# Fitting a nanobody to a winged helix-turn-helix domain

The surface covered by this nanobody runs from the end of a helix, through a short glycine loop, onto neighbouring strands and a charged loop. It offers exposed backbone, hydrophobic side chains and charges of both signs. The target is a winged helix-turn-helix domain-containing protein from Alphaproteobacteria.

Target sequence: MPVVRISDATWDRLKRYARPLEDTPDDVIRTALDALDKTLGKTPPKPIRAAPKPRGKKTPQREFRNPLMRVLLDLGGAAFSKDIRDRMEPEVRSMLGAADLAPVSSGDPRWWNAVCWERNDLKKEGLMRSDSDRGIWELSEDGLREARRLSE

Starting nanobody: QVQLQESGGGLVQAGGSLRLTCALSERGLRIFITGWFRQPPGKEREFVASLNRAAESTHYTDSVKGRFTISRDNAENTLYLQMNSLKTEDTAVYYCAALGLLRGSGEGIQVYWGQGTQVTVSS

This is the structural model for those sequences.
């Protein structure tokens, strides 16, 4: 299932159309797209379902370090974890196998869970700050220096 | 208290130059990216230029490339926008902006805006 980021204003508009406790954001978006298709004279597309694939090789956790540090540098050295994930996904897509895409118990894909563990290692090594506000990931001064070195 | 104050706007003939200045105040704020935005008459605010302080890189909207230069004076904590070869379509209110984190506030990463300075380019 793809994950998208939308503005607070758009989110508030979605909530205005959701029936409380019954409608998911997906239900509201589907209804809006159906209405748009009707207005434009289009037939709604049938859902595309990917065939299940055998479990593939897992990408080692350590392989996510350099993409993570590069993305953080591009974002200014700190960002919300959600924005980091959104930026990283296209960067690491070519290195992911089916096992990396499978969800762990939290519902997150395995590759993102591995990135979260790598962040923890970077904190222990002093390359990321350990005192960041909830949901915010920050490179330390040493981490900024290392990220710049990796980008040469 | 975060304060951004622009100066250097005014009236200038097409083909002329102006240099905008933004004084940045930092009190417990870690600033990551600084930049300039503009709001032309009757239009929405649009991106002009940015400086990523962490990556030491700059970025420009296509319509100002080669004419505008963003820079920073670390000694005085001042952001500049040098605007050359000005055109009438550059007429706008120009805003200084900073993306930053006020640690411990619970408000996360925020964009802080200046009050704006008017630039008017006449033909």
């Amino acid at each position: 299932m793809p994950v998208v980021r939308i503005s607070d204003a758009t989110w508030d508009r979605l909530k205005r159309y959701a029936r409380p406790l019954e409608d998911t954001p997906d239900d509201v978006i589907r209804t809006a797209l159906d209405a748009l298709d009707k207005t434009l004279g289009k037939t709604p597309p049938k859902p595309i379902r990917a065939a299940p694939k055998p479990r593939g090789k897992k990408t080692p956790q350590r392989e996510f370090r350099n993409p993570l540090m590069r993305v953080l540098l591009d974002l200014g050295g700190a960002a919300f974890s959600k924005d980091i994930r959104d930026r990283m996904e296209p960067e690491v897509r070519s290195m992911l196998g089916a096992a990396d895409l499978a969800p762990v118990s939290s519902g997150d894909p395995r590759w993102w869970n591995a990135v979260c563990w790598e962040r923890n290692d970077l904190k222990k090594e002093g390359l990321m700050r350990s005192d960041s506000d909830r949901g915010i990931w920050e490179l330390s001064e040493d981490g900024l220096r290392e990220a710049r070195r990796l980008s040469e | 208290q975060v304060q951004l104050q622009e100066s250097g706007g005014g009236l200038v003939q097409a083909g002329g130059s102006l240099r905008l200045t933004c004084a940045l105040s930092e009190r417990g704020l870690r600033i990551f990216i600084t930049g300039w935005f503009r709001q032309p008459p009757g239009k929405e605010r649009e991106f002009v230029a940015s400086l990523n302080r962490a990556a030491e890189s700059t970025h420009y909207t296509d319509s100002v490339k080669g004419r505008f230069t963003i820079s920073r004076d670390n000694a005085e904590n001042t952001l500049y926008l040098q605007m050359n070869s000005l055109k009438t379509e550059d007429t706008a209110v120009y805003y200084c902006a900073a993306l930053g984190l006020l640690r411990g506030s619970g408000e996360g990463i925020q964009v802080y805006w200046g009050q704006g300075t008017q630039v008017t380019v006449s033909s």

All structures and binding outcomes here are computed, and none has been tested by experiment. Residues are numbered sequentially along each chain, not by an antibody scheme.

At the start, the binder's CDR1 lays F32 and I33 against target G76, while R30 forms a salt bridge with target E138. In CDR2, N52 hydrogen-bonds to the backbone of target L73 and D74. CDR3 covers the strands, with L101 and I109 against target I136, and R103 pairs with target D131 and E138.

Each round makes one mutation in the parent, the best design so far, and is judged against it.

## Round 1: S105L

With S105L in CDR3, predicted affinity is essentially unchanged. The serine only grazes target D133, and the leucine does the same. A hydrophobic side chain usually helps when it can be buried, and this one seems to find nowhere to go. The parent stays.

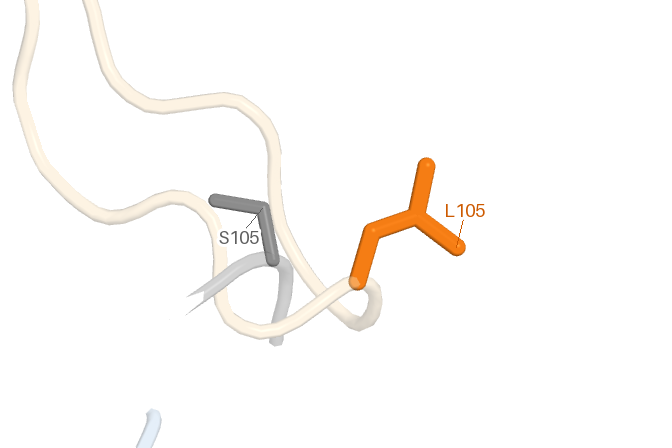
S105L, with the old side chain in gray and the new in orange; target residues would be blue, but none is close enough to draw. These views use one predicted model apiece and draw its polar contacts as dashes; some don't hold up in repeat predictions, and the text doesn't count them.

## Round 2: G28N

The CDR1 mutation G28N is predicted to diminish binding. G28 has no lasting contact with the target, yet the asparagine variant cannot be placed with confidence, so contacts do not explain the loss. Glycine may permit a loop shape that other residues adopt less readily. G28 is retained.

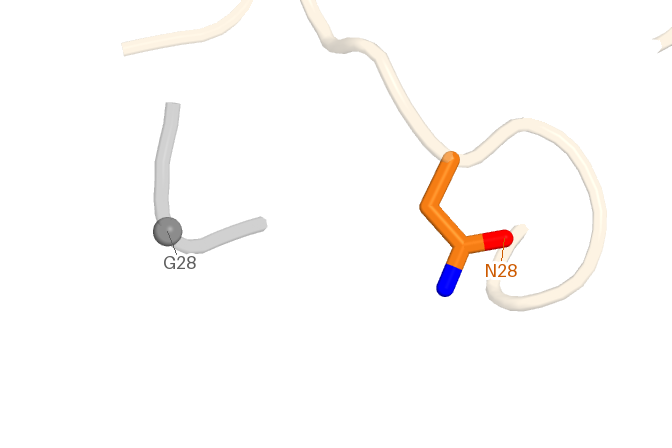
G28N overlaid on the parent's pose, with no target residue near enough to show.

## Round 3: A55F

A55F, in CDR2, is predicted to bind more weakly. The alanine's methyl group rests against target L73, whereas the phenylalanine variant has no reliable pose. A ring might seem a good partner for leucine, but there may be too little room beside this helix. The mutation is dropped.

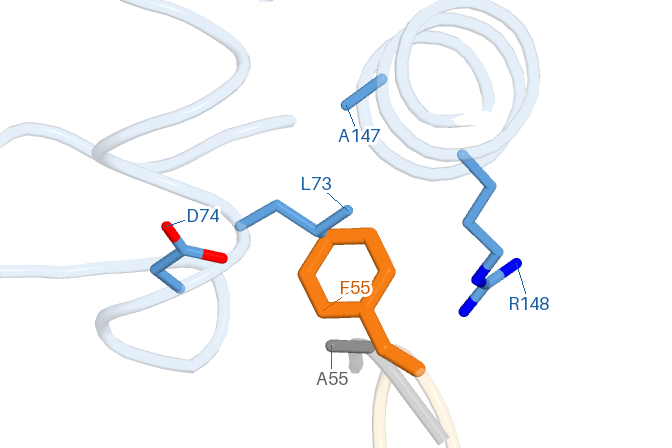
A55F overlaid on the parent's pose, with target L73, D74, A147 and R148.

## Round 4: A55E

Predicted affinity decreases with A55E. The methyl group against target L73 gives way to a longer, charged side chain, and the docking again becomes uncertain. Size could be the problem common to both substitutions, and glutamate may also be repelled by target D74. Alanine stays.

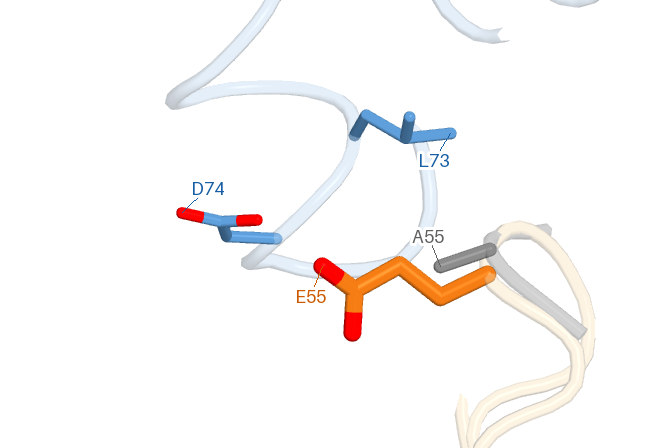
A55E beside target L73 and D74.

## Round 5: N52I

For N52I, also in CDR2, predicted binding is weaker. The asparagine hydrogen-bonds to the backbone of target L73 and D74, at the end of their helix, and its replacement yields no trustworthy pose. Isoleucine's side chain cannot make such bonds, which probably leaves these backbone groups without a partner. N52 is kept.

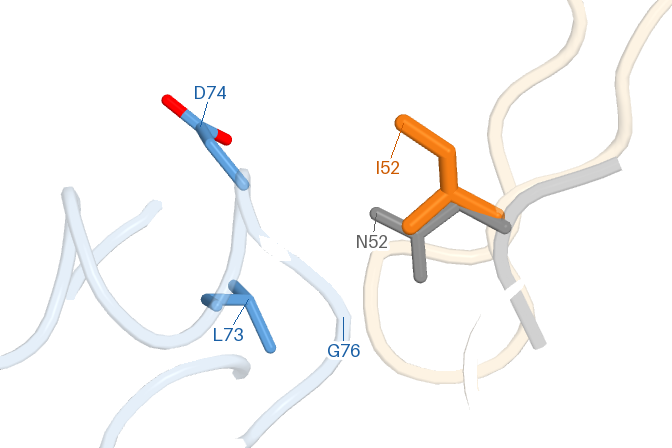
N52I with target L73, D74 and G76.

## Round 6: L101I

L101I in CDR3 leaves predicted binding about level. Both isomers lie against target I136 and E138, although binder R103 no longer leans on target R129 in the variant. The strand surface appears to accept either branching pattern. The parent is unchanged.

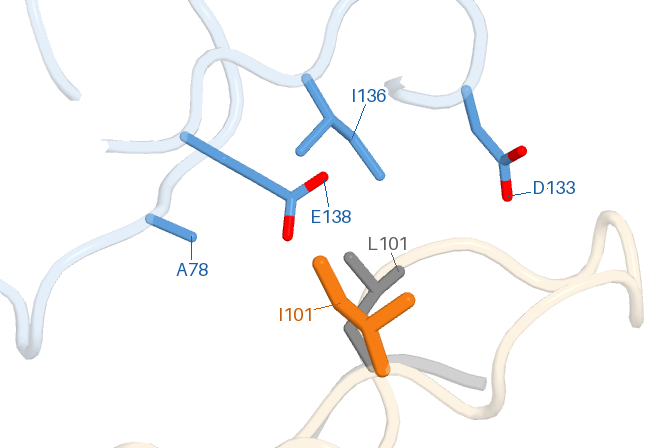
L101I among target A78, D133, I136 and E138.

## Round 7: L102W

The neighbouring mutation L102W makes no real difference to predicted affinity. Leucine only brushes target D133, and the much larger tryptophan gets no more contact. Adjacent loop positions can thus have quite different roles, with 101 in the interface and 102 at its margin. Leucine remains.

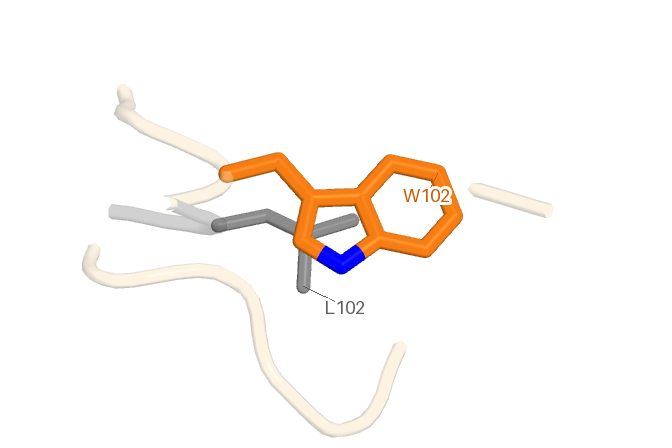
L102W, with no target residue within drawing range.

## Round 8: F32W

F32W in CDR1 is predicted to diminish binding. The phenylalanine sits on target G76 and A78, while the tryptophan variant lacks a dependable pose. These small target residues let a side chain come close to the backbone, where a broad, rigid indole may be hard to fit. The mutation is discarded.

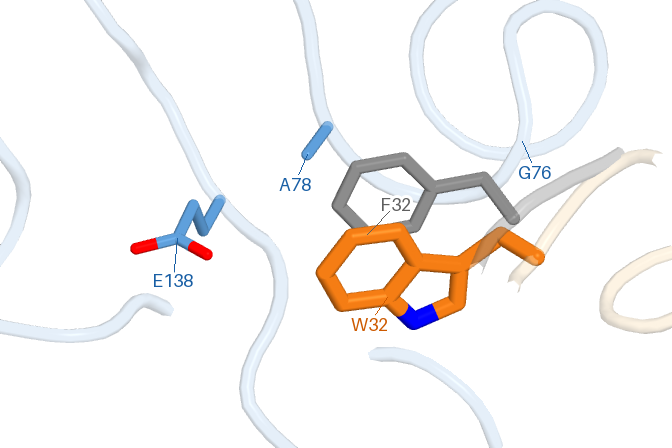
F32W overlaid on the parent's pose, with target G76, A78 and E138.

## Round 9: S105Y

Predicted affinity holds roughly steady with S105Y. Serine's glancing contact with target D133 disappears, and tyrosine makes no persistent contact in its place. Together with round 1, this suggests that the side chain at 105 contributes little. The parent stays.

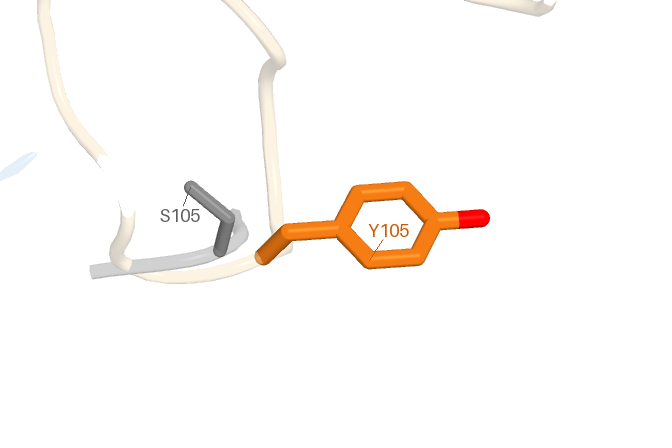
S105Y, with no target residue close enough to appear.

## Round 10: I33F

I33F, in CDR1, is predicted to bind about as tightly as the parent. Isoleucine touches target G76, and phenylalanine extends this to L75, while binder F32 picks up target G77. The ring evidently fits, but wider contact need not mean a better interface. It is not carried forward.

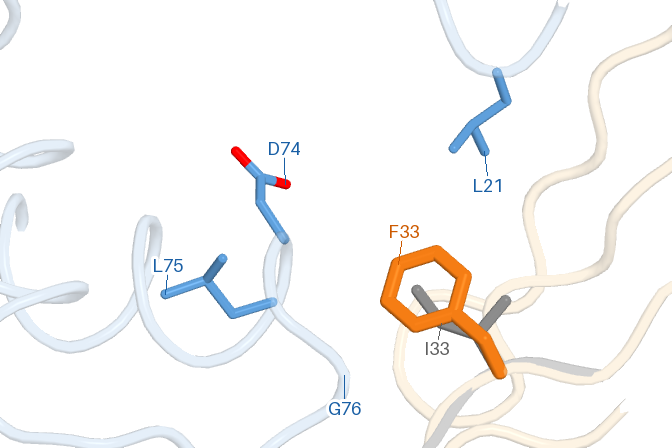
I33F on the variant's pose, with target L21, D74, L75 and G76.

## Round 11: L99R

With L99R in CDR3, predicted affinity increases greatly. The leucine has no stable target contact, but arginine hydrogen-bonds to the backbone of target L75 and A78, on either side of the glycine loop. Its length and its guanidinium group, a good donor to carbonyl oxygens, probably explain the gain.

Binder I33 also reaches target L75. Meanwhile binder R30 loses its hydrogen bond to the target's L139 backbone, and binder R103 parts from target R129 and E138. The new contacts appear to outweigh these losses, and this variant becomes the parent.

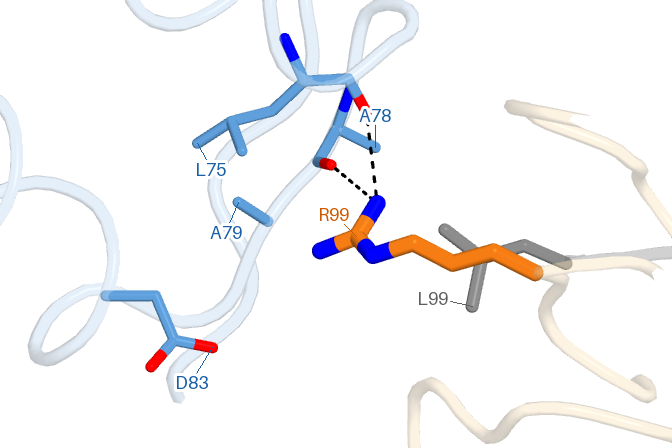
L99R with target L75, A78, A79 and D83.

## Round 12: F32M

F32M is predicted to boost binding. Methionine covers target G76 and A78 just as phenylalanine does, so the contact changes lie elsewhere. Binder E56 forms a salt bridge with target R148, and binder L101 and R103 engage target E138, although R99 loses its bond to target A78.

A slim, flexible side chain may let the surrounding loops settle better, which would also fit the predicted loss with tryptophan. The new parent carries L99R and F32M.

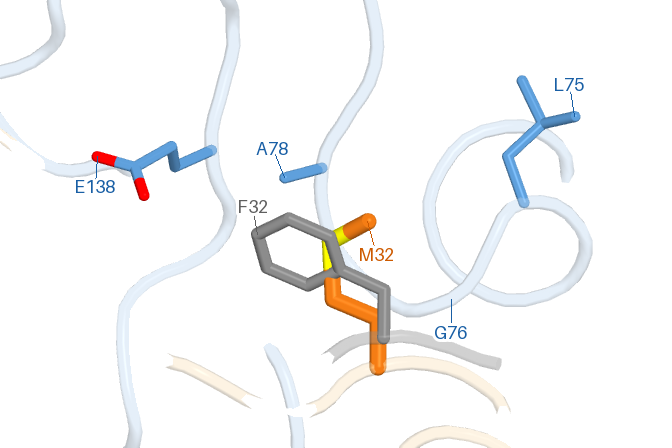
F32M with target L75, G76, A78 and E138.

## Round 13: E107R

Predicted binding is stronger with E107R, a charge reversal in CDR3. Neither side chain holds a contact with the target. Elsewhere, binder framework residue F37 meets target P20, while R99 lies against target L21 and recovers its bond to the A78 backbone. The effect seems indirect, perhaps through loop shape or longer-range electrostatics. E107R joins L99R and F32M in the parent.

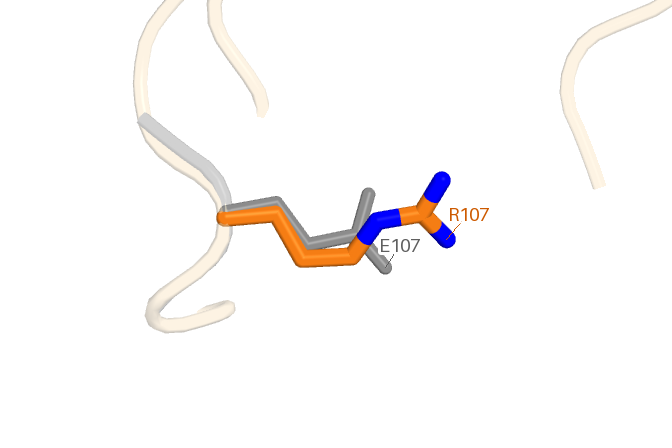
E107R on the variant's pose, with no target residue near enough to draw.

## Round 14: L102S

L102S has little effect on predicted affinity. Serine skims target D133 as leucine does, and a new salt bridge between binder R99 and target E22 brings no clear benefit. Position 102 appears indifferent to size, having accepted both tryptophan and serine. The parent stands.

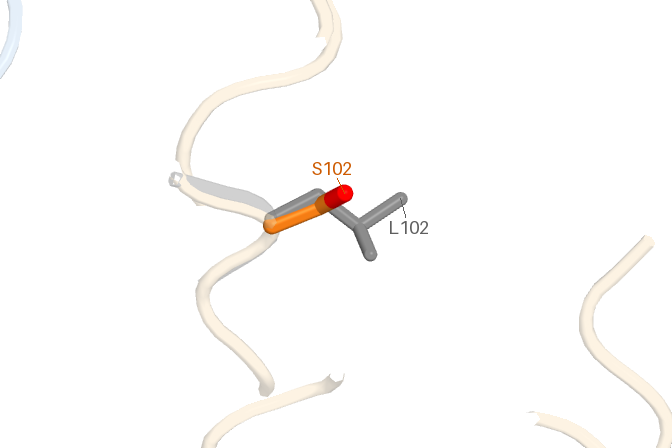
L102S, with no target residue close enough to show.

## Round 15: A55T

Predicted binding stays much the same with A55T. Threonine preserves alanine's contact with target L73. Binder R30 gains a hydrogen bond to the target's G77 backbone, while binder I33 leaves target G76 and binder E56 lets go of target R148. Set beside the phenylalanine and glutamate results in an earlier parent, this suggests room for a compact side chain only. Alanine is retained.

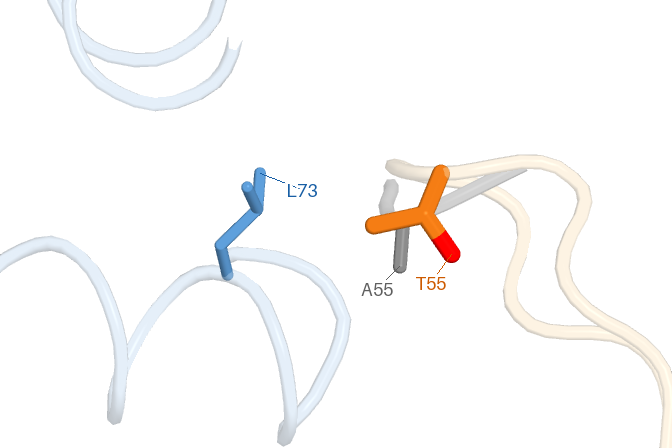
A55T against target L73.

## Round 16: R99V

R99V is predicted to bind far more weakly. Arginine lies against target L21 and hydrogen-bonds to the backbone of L75 and A78. Valine touches target P20 and L21 but cannot make those bonds, and the pose shifts. Binder F37 loses target P20, and binder L101 trades target E138 for F80.

Both leucine and valine fare much worse than arginine here, suggesting that hydrophobic contact cannot replace its reach to the backbone. R99 is kept.

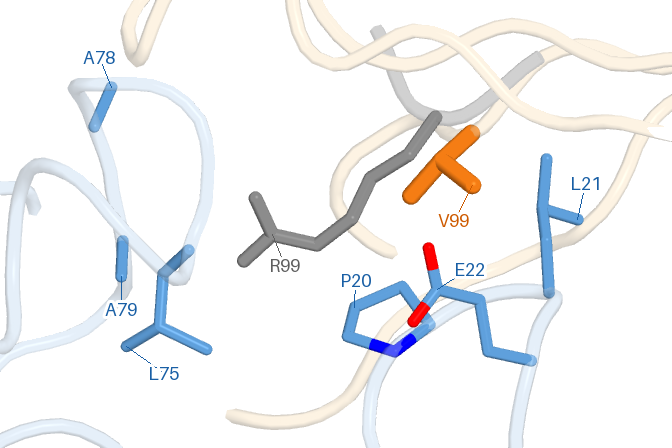
R99V with target P20, L21, E22, L75, A78 and A79.

## The resulting design

The best design carries F32M, L99R and E107R. It is predicted to bind far more tightly than the starting nanobody, and its interface is modelled with confidence. The framework takes part too, with binder F37 and W113 against target P20 and binder E46 paired with target K15.

Final nanobody: QVQLQESGGGLVQAGGSLRLTCALSERGLRIMITGWFRQPPGKEREFVASLNRAAESTHYTDSVKGRFTISRDNAENTLYLQMNSLKTEDTAVYYCAARGLLRGSGRGIQVYWGQGTQVTVSS

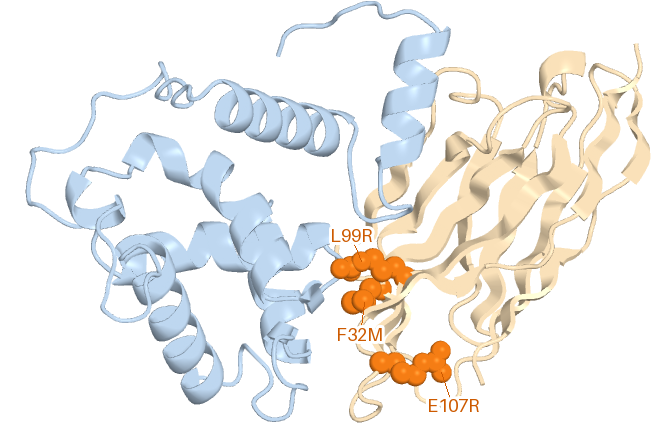
The final complex, with the target in pale blue, the binder in pale orange and the mutated side chains as orange spheres.

## What this target wants from a binder

Above all, the predictions favor hydrogen bonds to the target backbone around the glycine loop. Binder R99 serves target L75 and A78, and binder N52 serves L73 and D74. Aliphatic side chains at either position give weaker predicted binding.

Around these anchors, the models favor hydrophobic side chains of suitable size. Binder position 32, over target G76 and A78, does best with flexible methionine. Position 55, against target L73, takes alanine or threonine. Position 33 accepts isoleucine or phenylalanine, and position 101 accepts leucine or isoleucine against target I136. Arginine is preferred to glutamate at 107, for reasons that remain uncertain.

Binder I109 on the strands and the salt bridges from binder R30 and R103 to target E138 also feature in the final model, but they are never mutated, so their importance is untested.

The predictions argue against tryptophan at binder position 32, phenylalanine or glutamate at 55, and asparagine in place of G28. They show little to gain from the side chains tried at 102 and 105, on the edge of the interface.